# An antibody Fv at the surface of a Microvirga DUF6894 protein

The target was a DUF6894 domain-containing protein from Microvirga: MPRFYFDVRQGSNLIPDPEGFECASLEAAEHEAMQTALQLGRDALAHSRHLSVEVKNERYQPVLAVTIGLTIERLAPWLG

The starting binder was an antibody Fv: VH: QITLKESGPTLVKPTQTLTLTCTFSGFGLDYFLLIMSWIRQPPGKALEWLASINVFDTKDYNPSLKSRLTVTKDTSKNQVVLTMTNMDPVDTATYYCARRRLRFIDYWGQGTLVTVSS VL: DIQMTQSPSSLSTSVGDRVTITCRASQDISNNLAWYQQKPGKAPKLLIYDATTLRSGVASRFSGSGSGTDFTFTISSLQPEDVATYFCQQYKNNPLTFGQGTKLEIK

In silico complex, binder last:
């Protein structure tokens, strides 16, 4: 079963996945990356407005990325 | 090789505070997908999740026990510590340290039996 | 809290038989379900995650199915080394909750 690495980027800070995770296919790795981004968003976005899960194959080549972000649009009908 | 080992007292008296330490090796708590958890199993009953802690120091507690639980970590020592106050005989259980990768538990410790009696 | 109801509580059957264990969640958990094996005197071991995905290194006779609230764990042909307690766990919401377990024995 192929092993993929799920590195996480917050701005310029990259946190490498030290172990990787075995997935049957790239499609399975994509699902895993989406689940990872969603679960981390609650905690990680409190410290950064964006995070990205960068998936690498066994040769550590990038194969996909899942990015989530928090955007605040300030609507000012009441400024007081 | 990834290992988790629970340590602490095996016998406590009612009303005392239990402190358990999980010492792990083969990985560090420096990757935020790794979540350390405490789980217990009373004799003959289902497993019960107690608490979790991640690299961001985000802590989650079982709401039914939250007022009695504190979980902390020492990443330099590869340790996670559970404190449970006001122990009662119904808290007699095997206490497990577990590692969660993403959502599910991929490694468990061997567990330690804690008996609460006079 | 999401309650996990597991059945049967115990099962005694013969080597080579098909074994089926079920879990029901009190509310929709999508595929957020894991199955663990705990042999006597040993730490639990993850067999299946995301309801149907077999962990790498786990024998192909083990399988899982289901989604939503109804889940099934199957051993296609029971082996002597499969004597253990099996339990499910949901990870959709905190608190994480577990089935009561199924003690599997050989007749």
């Amino acid at each position: 079963m192929p092993r993929f690495y799920f590195d996480v980027r917050q701005g310029s800070n990259l946190i490498p996945d030290p172990e990787g995770f075995e997935c049957a296919s790239l499609e399975a790795a994509e699902h895993e990356a989406m689940q990872t981004a969603l679960q981390l968003g609650r905690d990680a976005l409190a410290h950064s407005r964006h995070l990205s899960v960068e998936v690498k194959n066994e040769r550590y080549q990038p194969v996909l990325a899942v990015t989530i972000g928090l955007t605040i649009e300030r609507l000012a009908p009441w400024l007081g | 090789q990834i290992t988790l080992k629970e340590s602490g007292p095996t016998l406590v008296k009612p009303t005392q505070t239990l402190t358990l330490t999980c010492t792990f090796s083969g990985f560090g708590l420096d990757y935020f997908l790794l979540i350390m958890s405490w789980i217990r199993q009373p004799p003959g009953k289902a497993l019960e999740w107690l608490a979790s802690i991640n690299v961001f120091d985000t802590k989650d507690y079982n709401p039914s026990l939250k007022s009695r639980l504190t979980v902390t970590k020492d990443t330099s020592k590869n340790q996670v510590v559970l404190t449970m106050t006001n122990m009662d005989p119904v808290d007699t259980a095997t206490y497990y340290c577990a590692r969660r990768r993403l959502r599910f538990i991929d490694y468990w410790g061997q567990g330690t039996l804690v008996t609460v009696s006079s | 809290d999401i309650q996990m109801t597991q059945s049967p509580s115990s099962l005694s059957t013969s080597v080579g038989d098909r074994v089926t264990i079920t879990c029901r969640a009190s509310q929709d958990i999508s595929n957020n379900l894991a199955w663990y094996q705990q042999k006597p005197g040993k730490a639990p071991k993850l067999l299946i995650y995301d309801a149907t995905t077999l962990r790498s290194g786990v024998a192909s006779r083990f399988s899982g199915s289901g989604s939503g609230t109804d889940f099934t764990f199957t051993i296609s042909s029971l082996q002597p080394e499969d004597v253990a307690t099996y339990f499910c766990q949901q990870y959709k919401n905190n608190p994480l909750t577990f089935g009561q377990g199924t003690k599997l024995e050989i007749k």

The site combined a helical face (including E32, T36, Q39, L40, R42 and D43), neighboring strands (F6, V8, Q10 and I15) and an acidic loop running from P16 to E22, which also carried the aromatic F21.

Binder residues are marked HC for the heavy chain or LC for the light chain, and unmarked residues belong to the target. Numbering is sequential along each chain. All structures and binding effects described here were inferred by computation, not measured.

## CDR-H1 and the surrounding loops

The first mutant, HC D30->K, left predicted affinity about the same. Both side chains only grazed I15, which may explain why reversing the charge mattered little. The starting design remained the running best.

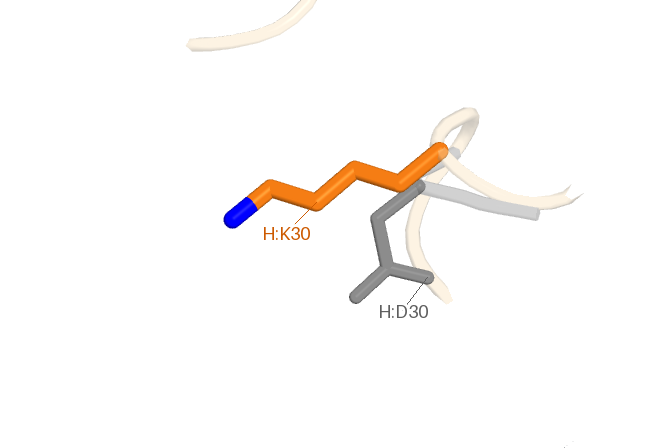
HC D30->K is shown with the old side chain gray and the new one orange; target residues, blue in other close-ups, are too distant to be drawn. Only one of the repeated predictions is pictured each time, with dashes for its possible hydrogen bonds; the text counts only contacts that most of the models share.

Combining HC G26->L, HC Y31->W, HC F32->S and HC F56->A brought a large predicted loss. The mutant could not be placed reliably on the target. Previously, HC F32 had rested against V8, I15 and L40, and HC F56 against A44 and H47. Lost hydrophobic packing was plausible, but no substitution could be blamed individually.

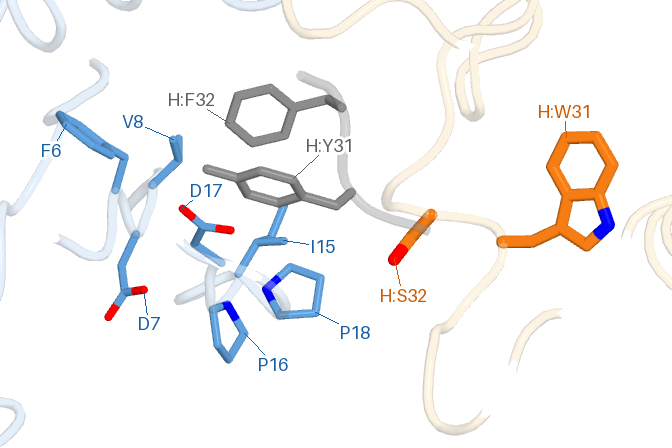
HC Y31->W and HC F32->S are overlaid on the earlier pose, beside F6, V8 and I15 to P18.

Predicted affinity fell sharply with HC Y31->V, HC T58->N, HC D60->N and HC R103->M. The binding geometry was again uncertain. The set removed the tyrosine that had hydrogen-bonded to the F6 backbone and lain along I15 to P18, as well as the charges pairing HC D60 with R42 and HC R103 with E32.

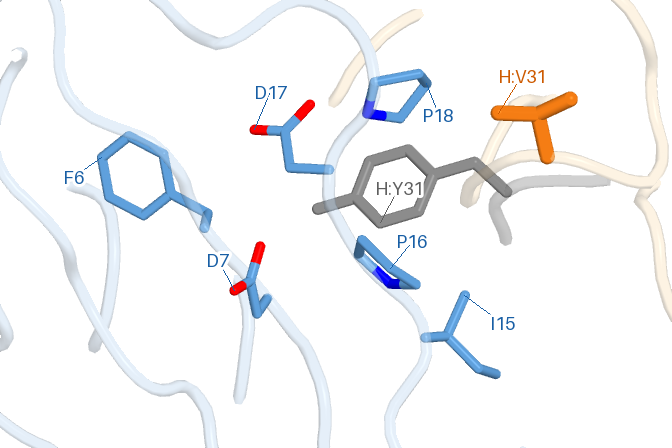
HC Y31->V is overlaid on the earlier pose, beside F6, D7 and I15 to P18.

## The helical face

HC N54->W with HC R103->G was computed to be roughly neutral. In CDR-H2, tryptophan covered Q39, L40 and D43, where asparagine had hardly reached D43. In CDR-H3, glycine gave up the salt bridge to E32 and the packing against Q35. A gain may have offset a loss, and the pair was not kept.

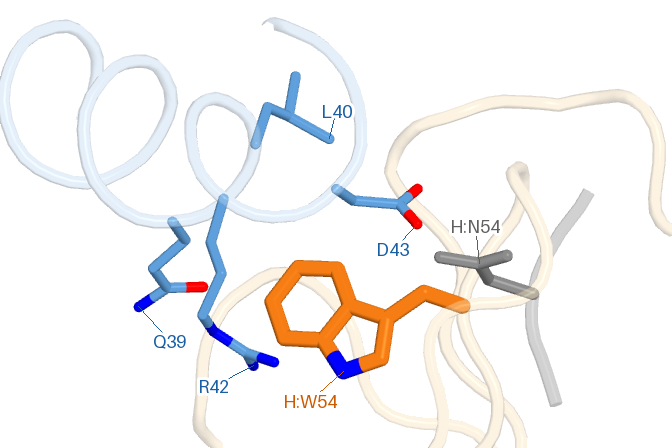
HC N54->W is shown with Q39, L40, R42 and D43.

Predicted affinity was lower with HC R101->F and HC L102->I. The arginine had paired with D17 and leaned on F21, while the leucine had met E32 and T36. Removing a positive charge beside the acidic loop was a possible cause, although no dependable model of the complex emerged.

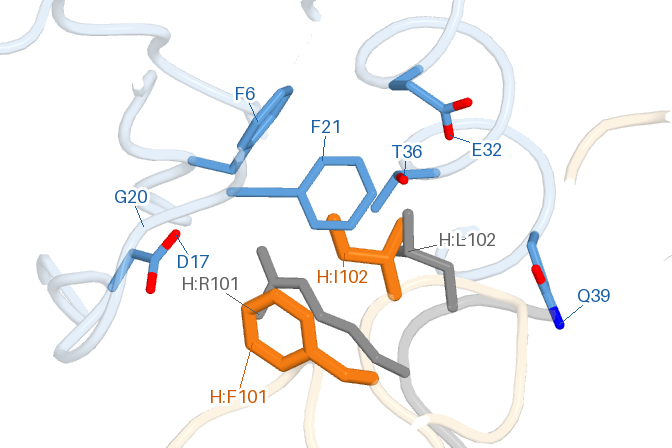
HC R101->F and HC L102->I are shown with D17, F21, E32, T36 and Q39.

## The strand patch and the charged rim

Together, HC F32->W, HC D60->N, LC L54->F and LC S56->G made little difference to predicted affinity. Tryptophan retained V8 and I15 but exchanged L40 for Q10. The HC D60 salt bridge to R42 and the LC S56 hydrogen bond to E22 disappeared, suggesting that they were dispensable or compensated for. The running best was unchanged.

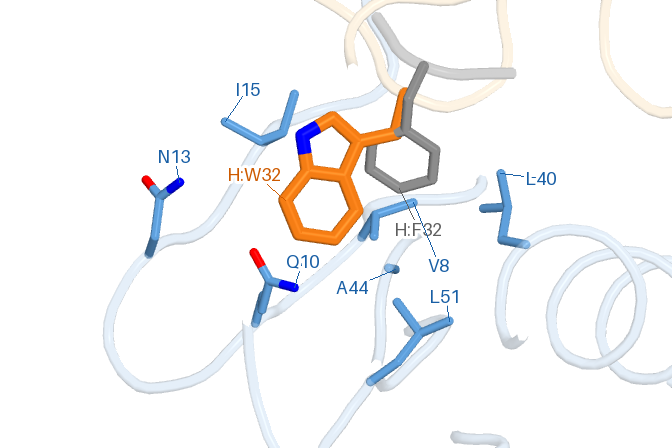
HC F32->W is shown with V8, Q10, I15 and L40.

HC F32->A alone produced a predicted gain and became the running best. Alanine kept the contact with V8 while giving up I15 and L40. Elsewhere, HC L33 reached V8, HC R101 paired with E19, and the HC L102 backbone hydrogen-bonded to Q39, although HC F56 left H47. The smaller side chain may have let the surrounding loops settle more favorably, even at the cost of its own contacts.

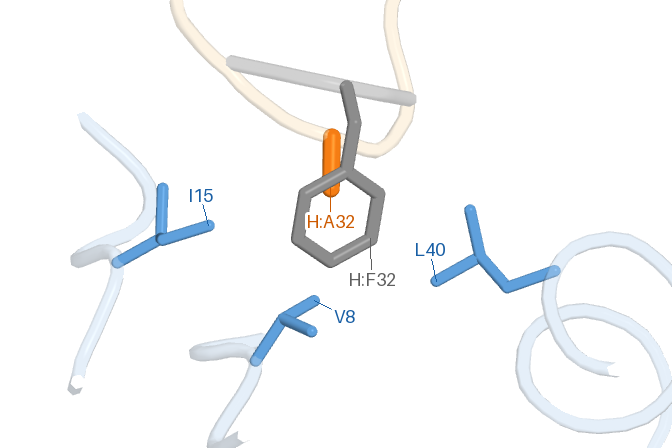
HC F32->A is shown with V8, I15 and L40.

On this new background, HC F27->I, HC D60->N, HC R99->L and LC L54->Y were computed to be unfavorable. The salt bridges from HC D60 to R42 and from HC R99 to E19 were lost, as was the HC Y31 hydrogen bond to F6. Since HC D60->N had appeared in a neutral mutant, suspicion fell more on the other substitutions.

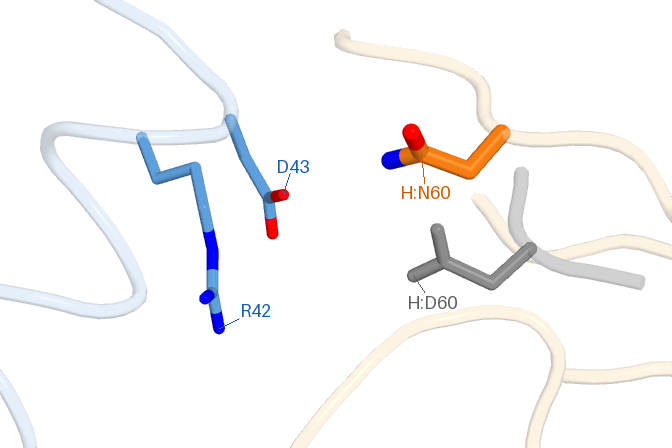
HC D60->N is shown with R42 and D43.

## CDR-H2 and CDR-H3 around L40

Predicted affinity rose with HC F56->L and HC L102->I, and both were carried forward. In the running best, HC L102 had contacted F6, F21 and E32; isoleucine instead lay against T36, Q39 and L40, where its branched shape may have suited the helical surface. HC L56 made only glancing contacts, like the phenylalanine just before it. CDR-H1 also shifted: HC A32 formed a backbone-to-backbone hydrogen bond with P16, while HC Y31 lost its bond to F6 and met E19. Neither substitution was tested alone.

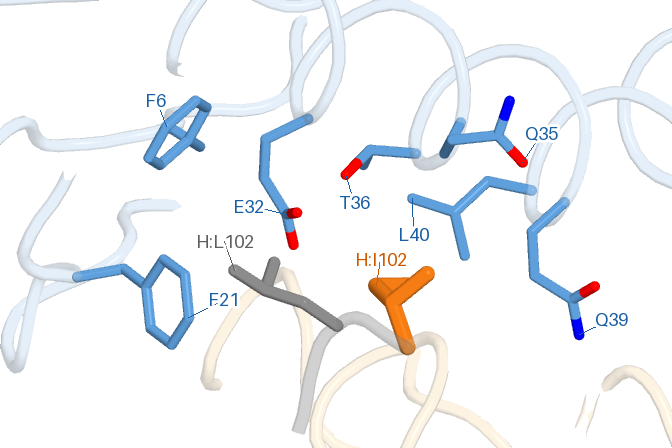
HC L102->I is shown with F6, F21, E32, T36, Q39 and L40.

The set HC L33->N, HC N54->W, HC L56->F and LC Y91->W was computed to be favorable and became the running best. HC N33 traded leucine's packing against F6, D17 and T36 for a hydrogen bond to the F6 backbone, a natural role for an amide. HC W54 spread its broad ring over Q39, L40 and D43, where asparagine had only brushed L40.

The restored HC F56 now packed against V8, Q10, I15, D43 and A44, and the backbones of HC V55, HC F56 and HC T58 hydrogen-bonded to D43. LC W91, like the tyrosine it replaced, had no persistent contact. Closer seating of CDR-H2 seemed a likely contributor, but the credit belonged to the whole set.

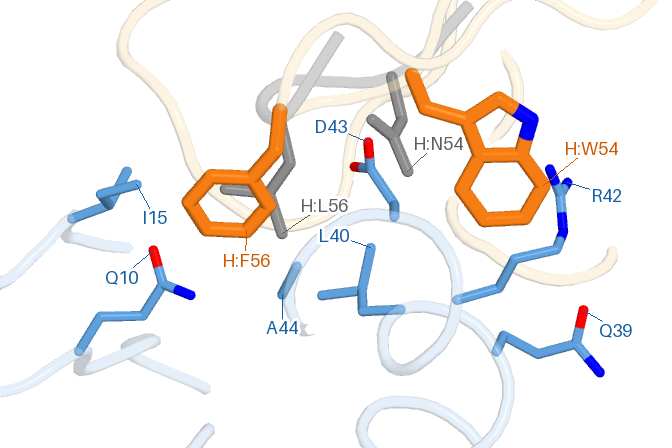
HC L56->F and HC N54->W are shown with Q10, I15, Q39, L40, D43 and A44.

## Around P16 and D43

A large predicted loss followed HC Y31->P, HC N33->D, HC I35->G and HC I105->F. Proline abandoned the tyrosine's contacts with P18 and E19, and aspartate, which lacks asparagine's side-chain donor, made no bond to F6. HC A32 also lost V8, I15 and its bond to P16. HC positions 35 and 105 had no stable target contact before or after, so any effect there was probably indirect.

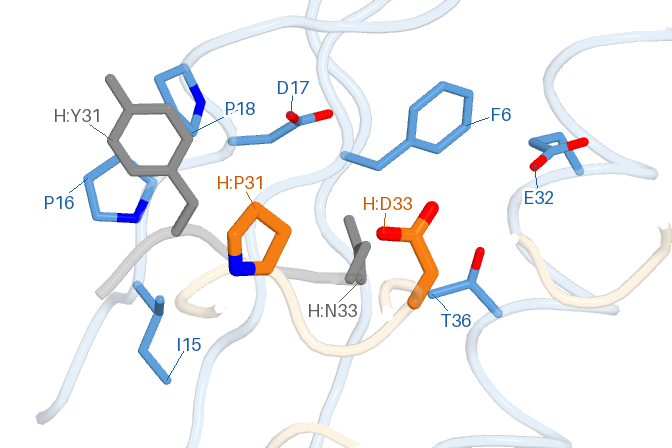
HC Y31->P and HC N33->D are shown with F6, I15 to P18, E32 and T36.

With HC V55->S alone, predicted affinity was much lower. Valine had packed against L40 while its backbone bonded to D43. Serine did neither, and the neighboring HC F56 backbone lost D43 too. This small hydrophobic side chain apparently helped position the loop for hydrogen bonding.

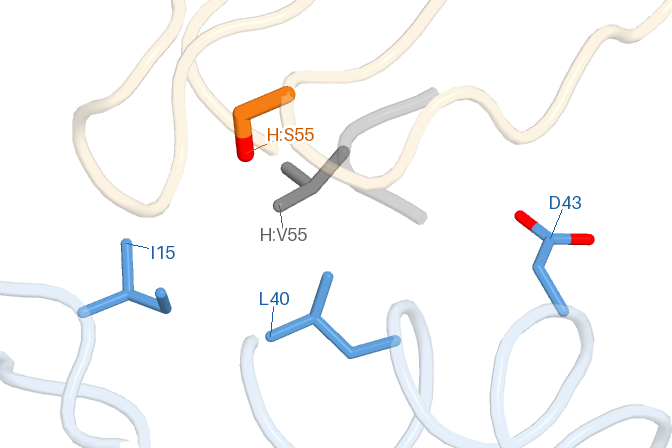
HC V55->S is shown with I15, L40 and D43.

HC Y31->E with HC D60->F was computed to be strongly unfavorable. Glutamate still touched P18 but placed a negative charge near E19. Phenylalanine replaced the R42 salt bridge with packing against D43, while HC W54 lost Q39 and D43. Charge repulsion, disturbance of CDR-H2 or both could have been responsible.

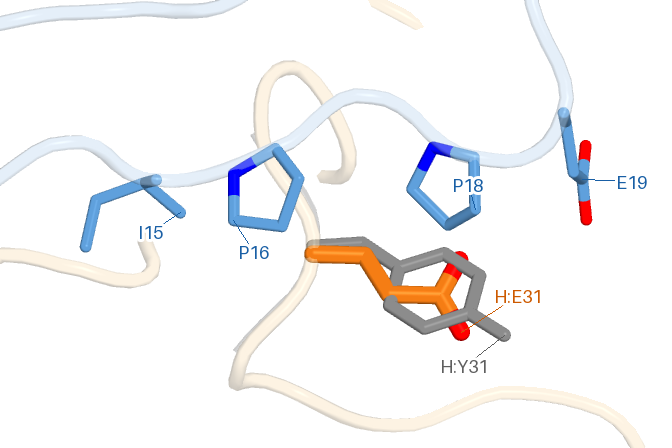
HC Y31->E is shown with I15, P16, P18 and E19.

Predicted affinity fell steeply with HC D30->L, HC T58->R, HC R100->Q and HC I102->A. HC T58 had hydrogen-bonded to D43 through its side chain and backbone. Arginine reached the Q39 backbone instead, but brought positive charge close to R42. Meanwhile, HC A102 was apparently too short to preserve the packing against T36, Q39 and L40. These effects could not be separated.

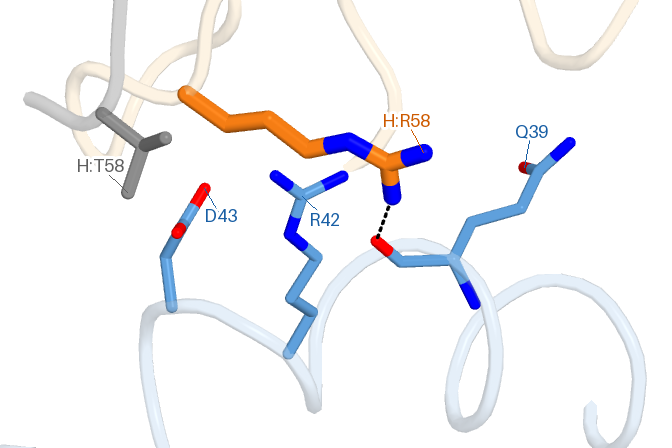
HC T58->R is shown with Q39, R42 and D43.

The single substitution HC F56->E caused a large predicted loss. Of the ring's broad contacts across strand and helix, only I15 remained, and HC W54 and HC V55 lost their hold on D43. A carboxylate was probably a poor match for a largely hydrophobic patch bordered by an aspartate.

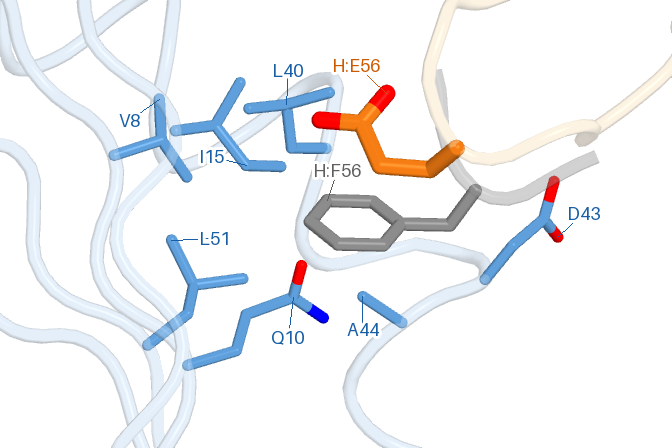
HC F56->E is shown with V8, Q10, I15, L40, D43 and A44.

## The acidic loop at E19

Predicted affinity was far lower with HC F27->I alone. Phenylalanine had only skimmed E19, and isoleucine made no lasting contact. Elsewhere, HC I2 met E19 and HC I102 lost T36. These small changes did not explain so large an effect; the ring may have supported the shape of CDR-H1.

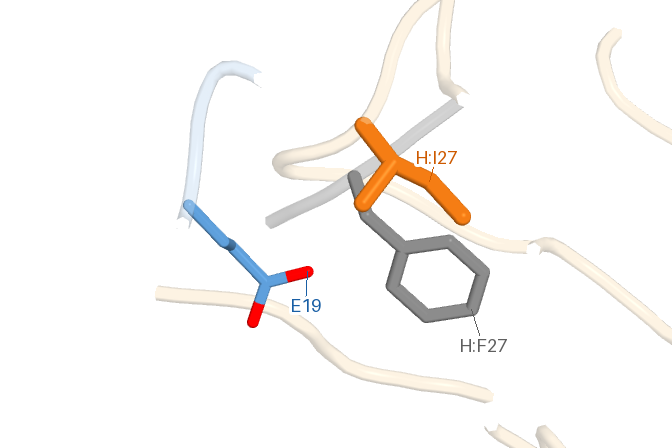
HC F27->I is shown with E19.

HC D30->E with HC R99->E gave a large predicted loss. HC E30 lost the aspartate's faint contacts with I15 and P16, HC E99 could not replace arginine's salt bridge to E19, and HC A32 came away from V8 and I15. Because HC position 30 had earlier tolerated lysine, charge reversal at HC position 99 was the likelier cause.

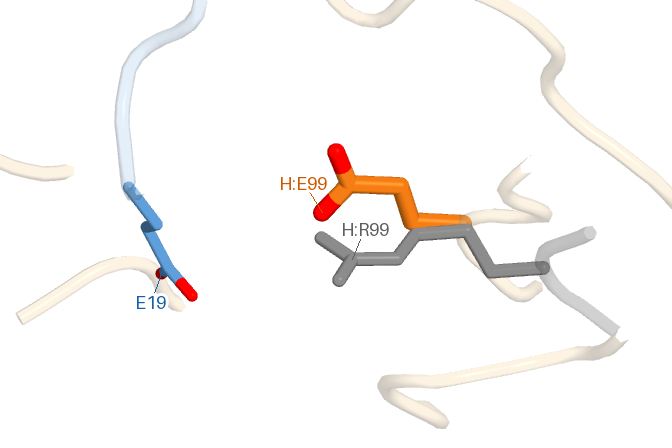
HC R99->E is shown with E19.

## The whole interface

The best design overall carried HC F32->A, HC L33->N, HC N54->W, HC L102->I and LC Y91->W, and its predicted affinity was far higher than that of the start. Its interface was modelled with confidence.

Its sequence was: VH: QITLKESGPTLVKPTQTLTLTCTFSGFGLDYANLIMSWIRQPPGKALEWLASIWVFDTKDYNPSLKSRLTVTKDTSKNQVVLTMTNMDPVDTATYYCARRRIRFIDYWGQGTLVTVSS VL: DIQMTQSPSSLSTSVGDRVTITCRASQDISNNLAWYQQKPGKAPKLLIYDATTLRSGVASRFSGSGSGTDFTFTISSLQPEDVATYFCQQWKNNPLTFGQGTKLEIK

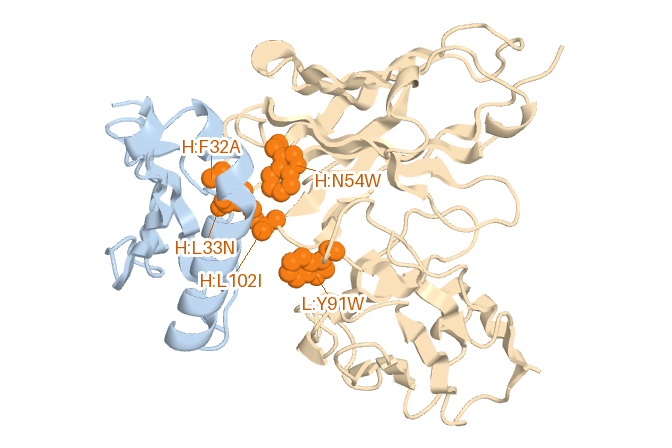
The final complex is shown with the target pale blue, the binder pale orange and the side chains that differ from the start as orange spheres.

The predictions favored an interface carried mainly by the heavy chain. In CDR-H2, they favored aromatic HC W54 and HC F56 flanking hydrophobic HC V55, with the loop backbone and HC T58 hydrogen-bonding to D43. In CDR-H1, they favored a small HC A32 against V8 and I15, an amide at HC N33 for the F6 backbone, and retention of the rings at HC F27 and HC Y31.

In CDR-H3, the favored design placed branched, hydrophobic HC I102 on the helical face and paired HC R99, HC R101 and HC R103 with E19, D17 and E32, respectively, while HC F104 and LC Y49 packed against F21. Single substitutions supported the preferences at HC positions 27, 32, 55 and 56; the rest depended on combined mutants or modelled contacts.

The predictions argued against serine at HC position 55, glutamate at HC position 56 and isoleucine at HC position 27. More tentatively, they favored keeping added negative charge away from E19 and added positive charge away from R42.